Interviewer: The target is a DUF2849 domain-containing protein from uncultured Planktomarina sp.

Target sequence: MSVTAISKVVTANDLRSGEVLYLRFPHSWTPELAKASVIKDNDLTIASLAFAQGQPDTVVGAYLSDVIDERDGPKASHFRERFRAAGPSNYRHGKQEL

Starting binder: SAMLAHQLLTQMMMATNSPRMRRIAKRRVKRLARQNGLSRRQLKRLLERVARKFRPQGGELYNMIKSFVKDVMQ

Structure prediction before any mutation:
Amino acid sequence: MSVTAISKVVTANDLRSGEVLYLRFPHSWTPELAKASVIKDNDLTIASLAFAQGQPDTVVGAYLSDVIDERDGPKASHFRERFRAAGPSNYRHGKQEL
Amino acid sequence: SAMLAHQLLTQMMMATNSPRMRRIAKRRVKRLARQNGLSRRQLKRLLERVARKFRPQGGELYNMIKSFVKDVMQ
Repeated sequence: MSVTAISKVVTANDLRSGEVLYLRFPHSWTPELAKASVIKDNDLTIASLAFAQGQPDTVVGAYLSDVIDERDGPKASHFRERFRAAGPSNYRHGKQEL
Repeated sequence: SAMLAHQLLTQMMMATNSPRMRRIAKRRVKRLARQNGLSRRQLKRLLERVARKFRPQGGELYNMIKSFVKDVMQ
């Protein structure tokens, strides 16, 4: 029986809006977890976190979140991260906005 | 060492952010090489090895990283 390999994404909050964001290479941030860059190399994971923490004018509170790398994009591996990804700051409606 | 490779990865990521950050990253990479006593050959080999870690993350990012390595080695 093999241990399921855990992959990482870098997550943070937008400095101004507080929205939950995920790092997408080369240097963009997306509110959609499914579009985040999934990192499996441990050294690149640590370097990517340091990169995010070096952007205090853009994001705050950067940390590594565990994900499962699935066909239609990364999924949160922990209930707290699923709640964060789906929380009010990332809320989307199909209704018309004014 | 592992710490040096990590520091180089970090500077490569920073270099993608803007032309200003690219210049700062280049200066820091050269300083790291000097502090660690790397020959030109050792630095080139290490940078190329570290840069290859970006290849799985997409061609656009990898091309930016390769461009940075060439700039450092000029």

Designer: All structures and effects discussed here come from calculation, with nothing measured experimentally.

Interviewer: The first candidate is L9M, in the binder's first helix. How does it fare?

Designer: L9 rests against the target's helical residues D43, L44 and A47. The mutation underperforms in silico, so the starting binder remains the reference, the best design so far. The candidate has no reliable predicted placement. In this setting, branched leucine may fit better than the more flexible methionine.

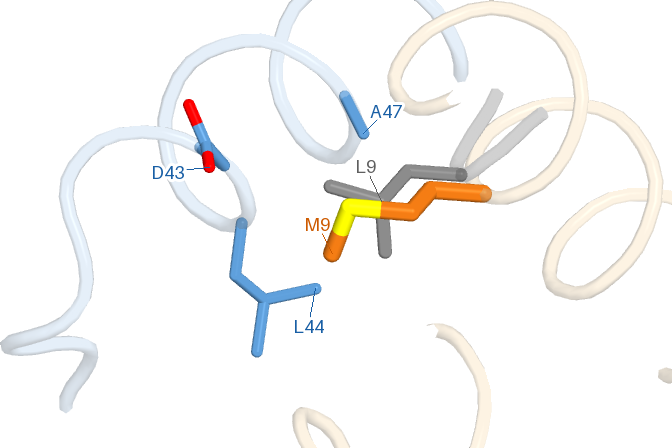
L9M is shown by target D43, L44 and A47, with the old side chain gray, the new one orange and the target's residues blue. The close-ups each come from a single predicted structure, whose polar contacts are dashed; some don't hold up in repeat predictions, and the text doesn't count them.

Interviewer: What about L61F, in the binder's fourth helix?

Designer: L61 lies against F25 and P26 in a target loop. The predicted effect is neutral, and leucine stays. Phenylalanine touches the same pair, while binder E60 loses contact with P26. Either hydrophobic side chain seems able to cover this patch.

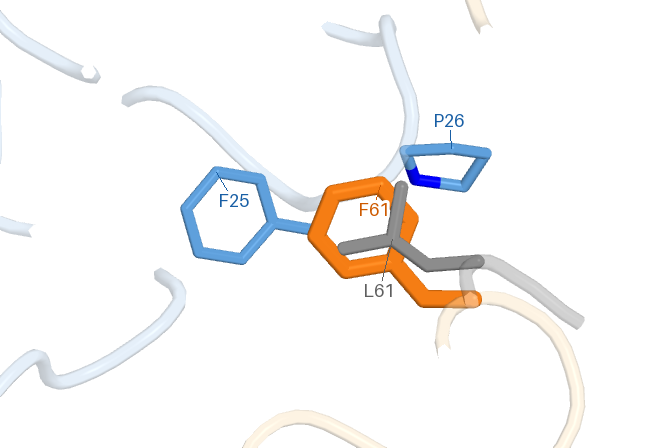
L61F is shown with target F25 and P26.

Interviewer: And K66L, further along that helix?

Designer: K66 makes no consistent contact with the target. The calculation is indifferent, so the reference stands. Leucine finds no partner either, which probably explains why removing the charge matters so little.

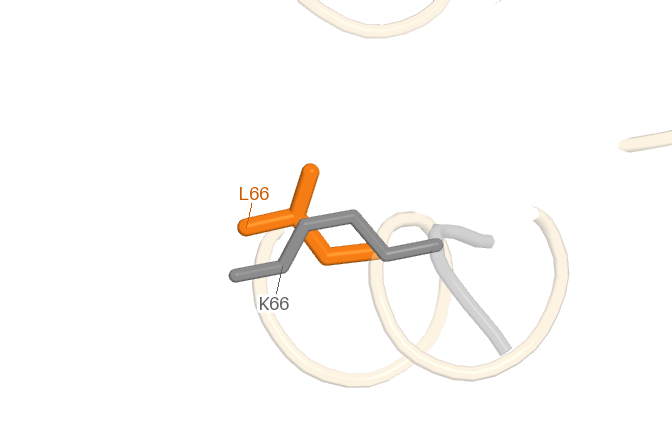
K66L is shown with no target residue near enough to draw.

Interviewer: Back in the first helix, what does N17Q do?

Designer: N17 only grazes the target's H27. The mutation is favored by the calculation and becomes part of the reference. Q17 settles against target F51. Glutamine keeps the amide but adds a methylene group, plausibly giving it the reach to meet that ring.

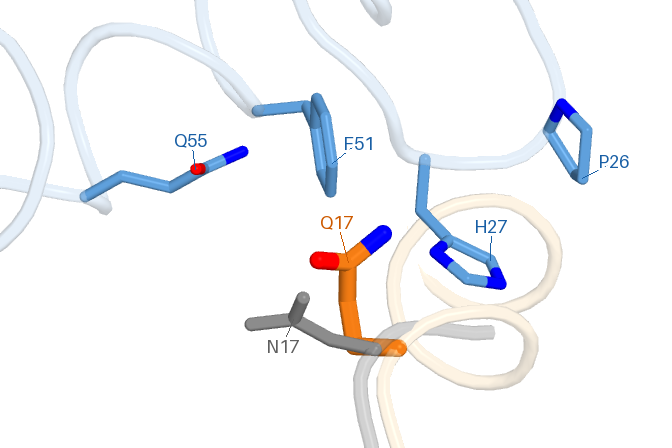
N17Q appears among target P26, H27, F51 and Q55.

Interviewer: How does E60F, in the fourth helix, compare with that reference?

Designer: E60 leans on target P26. The candidate comes out level and is not kept. F60 also touches P26, while binder M13 gains contact with target L44 and binder T16 makes a backbone hydrogen bond to target H27. These additions bring no evident predicted benefit.

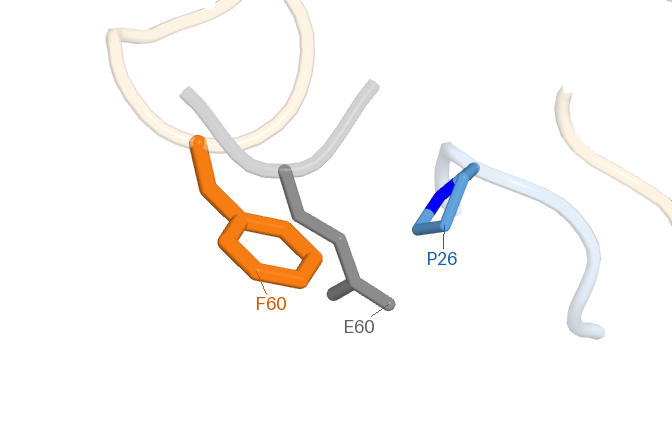
E60F is drawn beside target P26.

Interviewer: What happens with L9D?

Designer: It replaces the leucine lying against target D43, L44 and A47. The predicted effect is strongly negative, and no dependable pose emerges. Aspartate would remove hydrophobic packing and put a negative charge near D43, both likely costs.

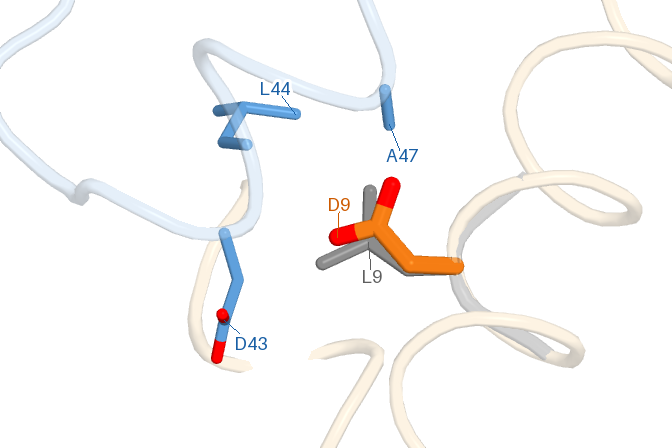
L9D is overlaid on the earlier design's pose, by target D43, L44 and A47.

Interviewer: And M64Y, in the fourth helix?

Designer: M64 is another binder residue touching target P26. Tyrosine is disfavored by the calculation, so methionine stays. The candidate's placement is uncertain, but a rigid phenol ring may fit this loop less well than a chain that can bend.

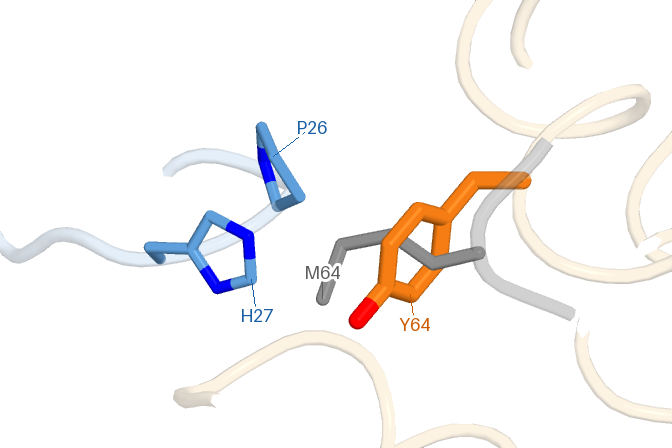
M64Y is shown with target P26 and H27.

Interviewer: What does E60W give?

Designer: The starting point is again glutamate against target P26. This candidate underperforms in silico. W60 holds no stable contact, although binder M13, Q17 and Q57 gain contacts with target L44, H27 and the K40 backbone, respectively. Tryptophan's bulk may be awkward here, but the contacts do not clearly explain the result.

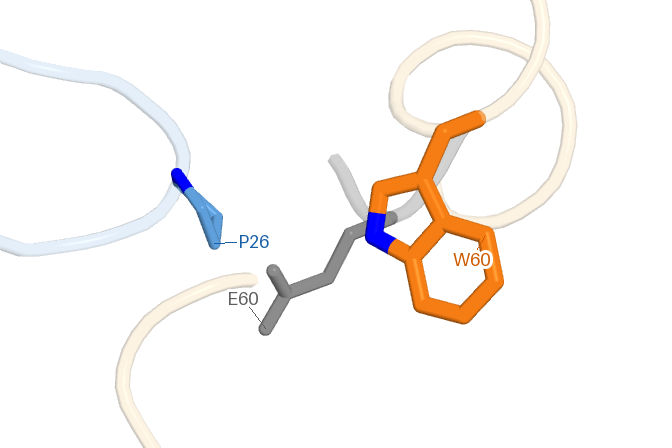
E60W appears next to target P26.

Interviewer: And reversing the charge there, with E60K?

Designer: That replaces the same glutamate on target P26, with essentially no predicted change, so E60 stays. Lysine has no lasting target contact, and binder T16 gains a backbone hydrogen bond to target H27. Apparently neither the negative charge nor the P26 contact is essential at binder position 60.

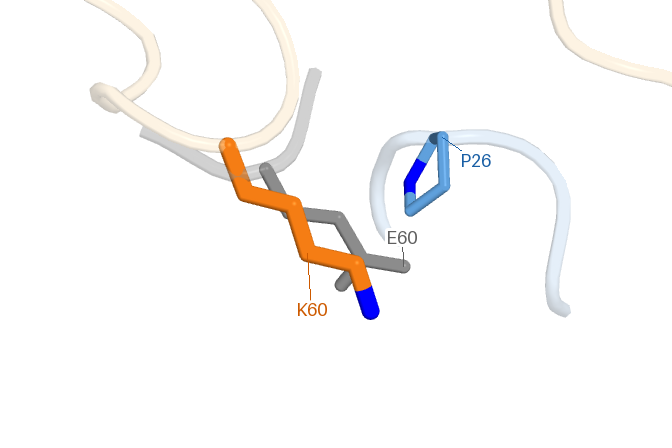
E60K is drawn with target P26.

Interviewer: What about the combination E60W/M64Y?

Designer: Both original residues touch target P26. The pair is disfavored by the calculation, as each mutation is alone, and is dropped. There is no trustworthy pose to inspect, though two large rings might crowd the loop.

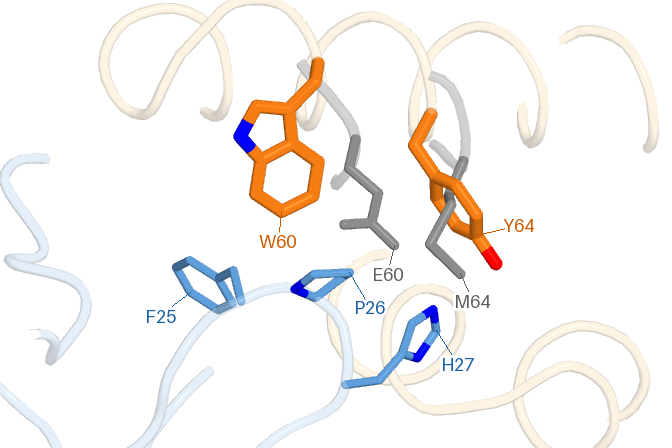
E60W/M64Y is shown by target F25, P26 and H27.

Interviewer: In the binder's third helix, how does K53E do?

Designer: K53 forms salt bridges with target D41 and D43. The candidate underperforms by a wide margin in silico and cannot be placed with confidence. Glutamate would face two carboxylates, so attraction probably turns into repulsion. Lysine stays.

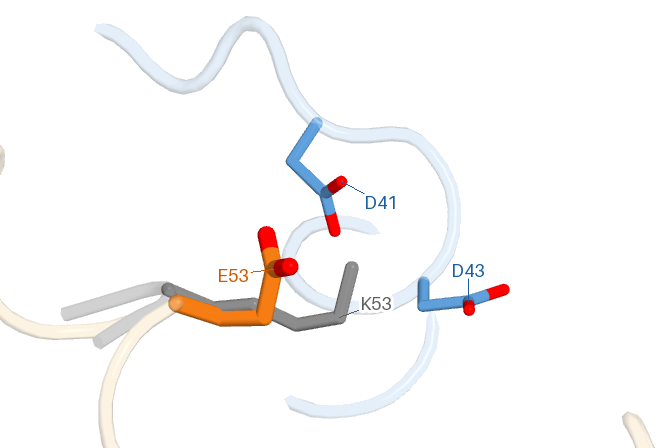
K53E is shown with target D41 and D43.

Interviewer: What is the effect of M13L, in the first helix?

Designer: In the reference, M13 sits among target F25, S48 and F51. The predicted effect is strongly positive, and M13L joins N17Q in the reference. Leucine keeps those contacts and adds target A47. Its compact, branched shape probably fills the space between the aromatic rings well, with less flexibility to lose on binding.

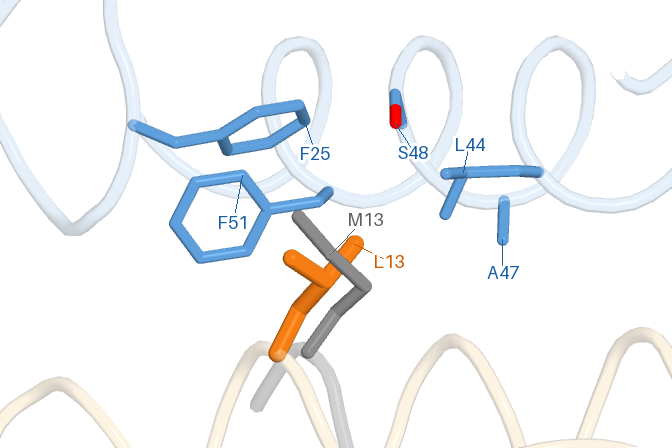
M13L appears among target F25, L44, A47, S48 and F51.

Interviewer: And Q57M, in the third helix?

Designer: Q57 touches target F25 and L44 and hydrogen-bonds to the backbone of V38. The calculation rates the two about equally, so glutamine remains. Methionine gives up the hydrogen bond but lies against target F25, S37, V38, I39 and L44. Broader packing may make up for the lost polar interaction.

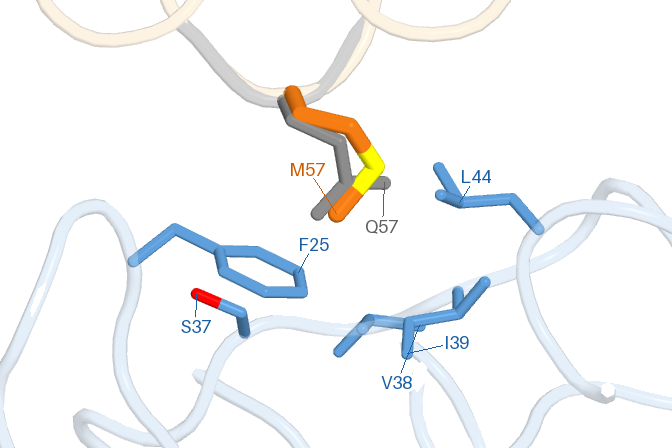
Q57M is drawn with target F25, S37, V38, I39 and L44.

Interviewer: How does L13E compare?

Designer: L13 nestles against target F25, A47, S48 and F51. Glutamate is heavily disfavored by the calculation and yields no convincing pose. Burying a carboxylate in this largely nonpolar site would likely strip away its water with little in return.

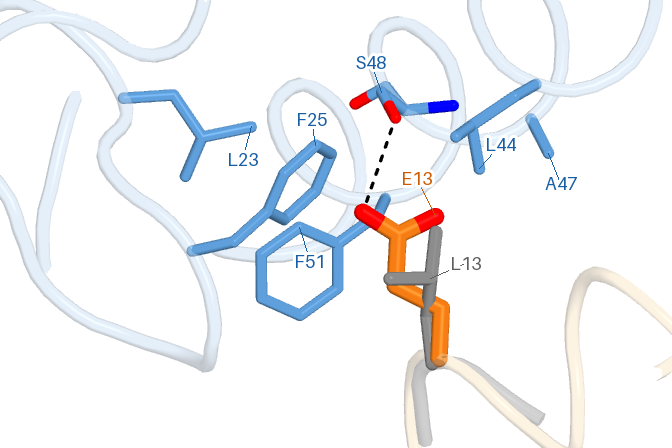
L13E is shown among target L23, F25, L44, A47, S48 and F51.

Interviewer: What about K44R, in the binder's third helix?

Designer: Binder K44 has no persistent contact with the target. The candidate outperforms the reference in silico, so K44R is carried forward. Arginine keeps the positive charge and has no persistent contact either, which leaves the gain unexplained by the interface.

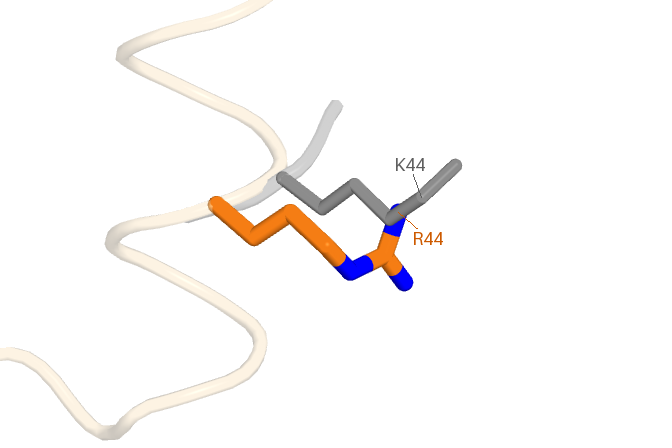
K44R is shown without target residues, as none lies close enough.

Interviewer: And K53H?

Designer: K53 pairs its charge with target D41 and D43. The predicted effect is about nil, and lysine is retained. Histidine touches both aspartates and hydrogen-bonds to D41. This suggests that a hydrogen-bonding side chain can stand in for the salt bridges, provided it is not acidic.

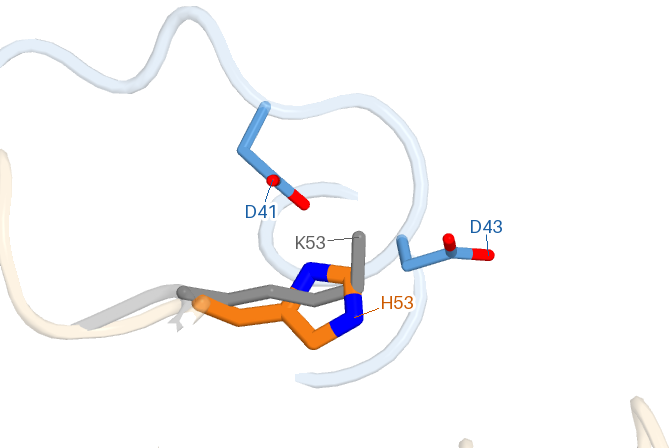
K53H appears beside target D41 and D43.

Interviewer: What does Q57S do?

Designer: Q57 spans target F25 and L44 while bonding to the V38 backbone. Serine underperforms severely in silico. It keeps the hydrogen bond and the F25 contact but loses L44. Binder H6 also loses its hold on target D43, and binder M14 its contact with target F51. Since methionine is tolerated, length and packing seem to matter more here than the hydrogen bond.

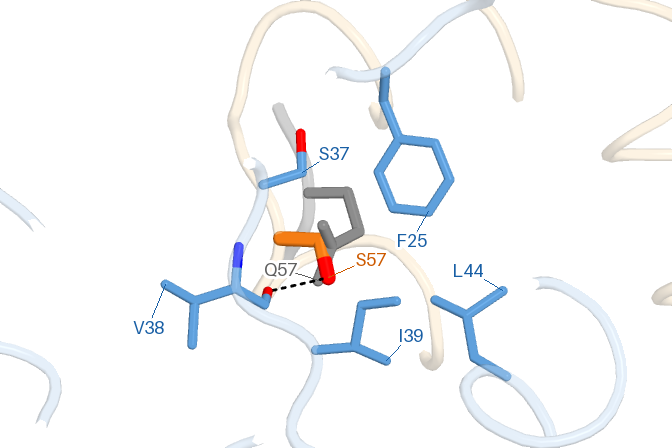
Q57S is shown by target F25, S37, V38, I39 and L44.

Interviewer: How does the pair L9M/L13I fare?

Designer: In the current reference, L9 touches target D43, L44 and A47, and L13 touches target F25, S48 and F51. The pair is favored by the calculation, and both mutations are kept. M9 contacts D43 and L44, while I13 contacts F25, A47, S48 and F51. Binder T10 and T16 also gain packing against target A50 and P26, respectively.

Interviewer: Can either mutation take the credit?

Designer: No. L9M alone is disfavored in the starting binder, and L13I never appears alone. The positions are about a helical turn apart, so the shape preferred at one may depend on its neighbor.

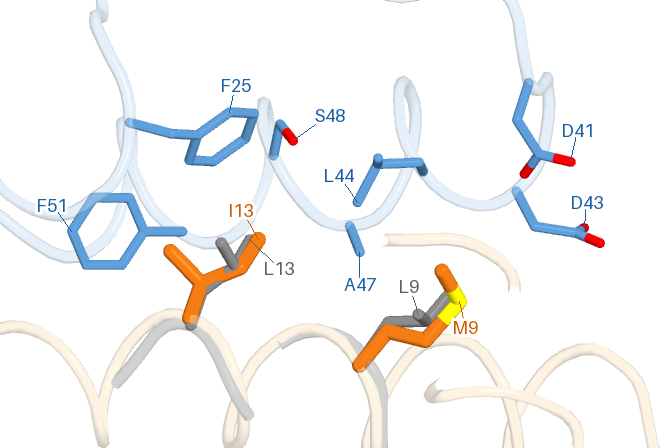
L9M/L13I is drawn with target F25, D41, D43, L44, A47, S48 and F51.

Interviewer: And T10M, in the same helix?

Designer: T10 hydrogen-bonds to the backbone of target A47 and touches A50 and F51. The predicted effect is negative, so threonine stays. M10 rests on A47 and A50, without the hydrogen bond or the F51 contact. Binder M9, I13 and T16 gain contacts, but T16 and Q17 lose their hydrogen bonds to the target's P26 backbone, and Q17 leaves target H27. Threonine's hydroxyl may help set the helix's position.

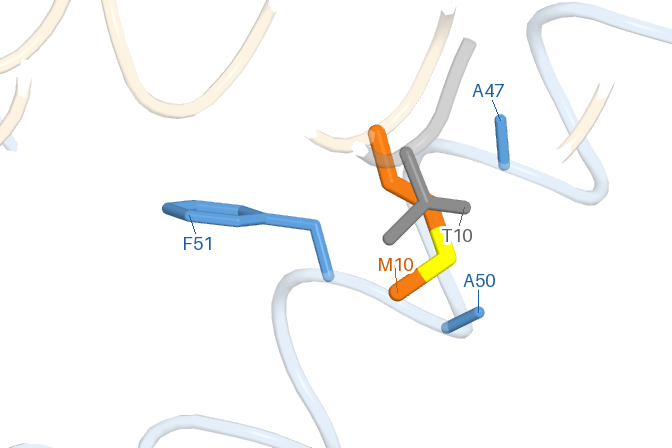
T10M appears with target A47, A50 and F51.

Interviewer: Which design is best overall?

Designer: The one carrying L9M/M13I/N17Q/K44R. It far outperforms the starting binder in silico, and its interface is predicted with confidence.

Final sequence: SAMLAHQLMTQMIMATQSPRMRRIAKRRVKRLARQNGLSRRQLRRLLERVARKFRPQGGELYNMIKSFVKDVMQ

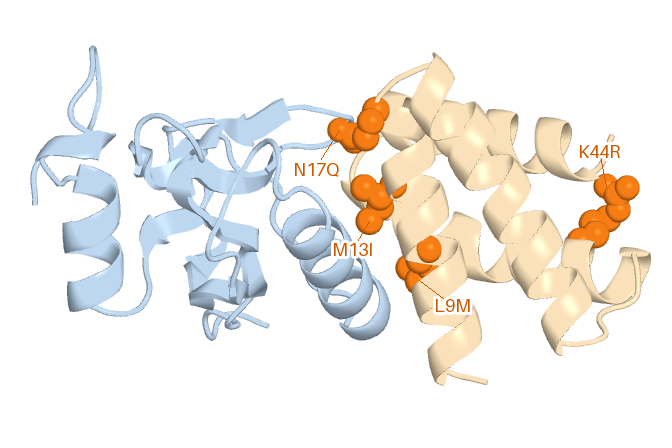
The whole final complex shows the target in pale blue and the binder in pale orange, with side chains that differ from the start as orange spheres.

Interviewer: So what does this target want from a binder?

Designer: The predictions favor a first helix laid along the target's helical stretch from D43 to F51. Binder position 13 does best with a branched hydrophobic residue between target F25 and F51. Position 9 suits a nonpolar side chain against target L44, with methionine favored only in the company of I13. Threonine at 10 supplies a hydrogen bond to the target backbone, and glutamine at 17 reaches target F51.

In the third helix, the calculations prefer lysine or histidine at 53, facing target D41 and D43, and a long side chain at 57, glutamine or methionine, that reaches target L44. Arginine at binder position 44 is favored for reasons that remain unclear. The fourth helix covers target F25 and P26, tolerating some variation at 60 and 61 without a predicted gain.

The predictions argue most strongly against acidic residues at binder positions 9, 13 and 53, and against shortening 57 to serine. They also disfavor methionine at 10, tryptophan at 60 and tyrosine at 64.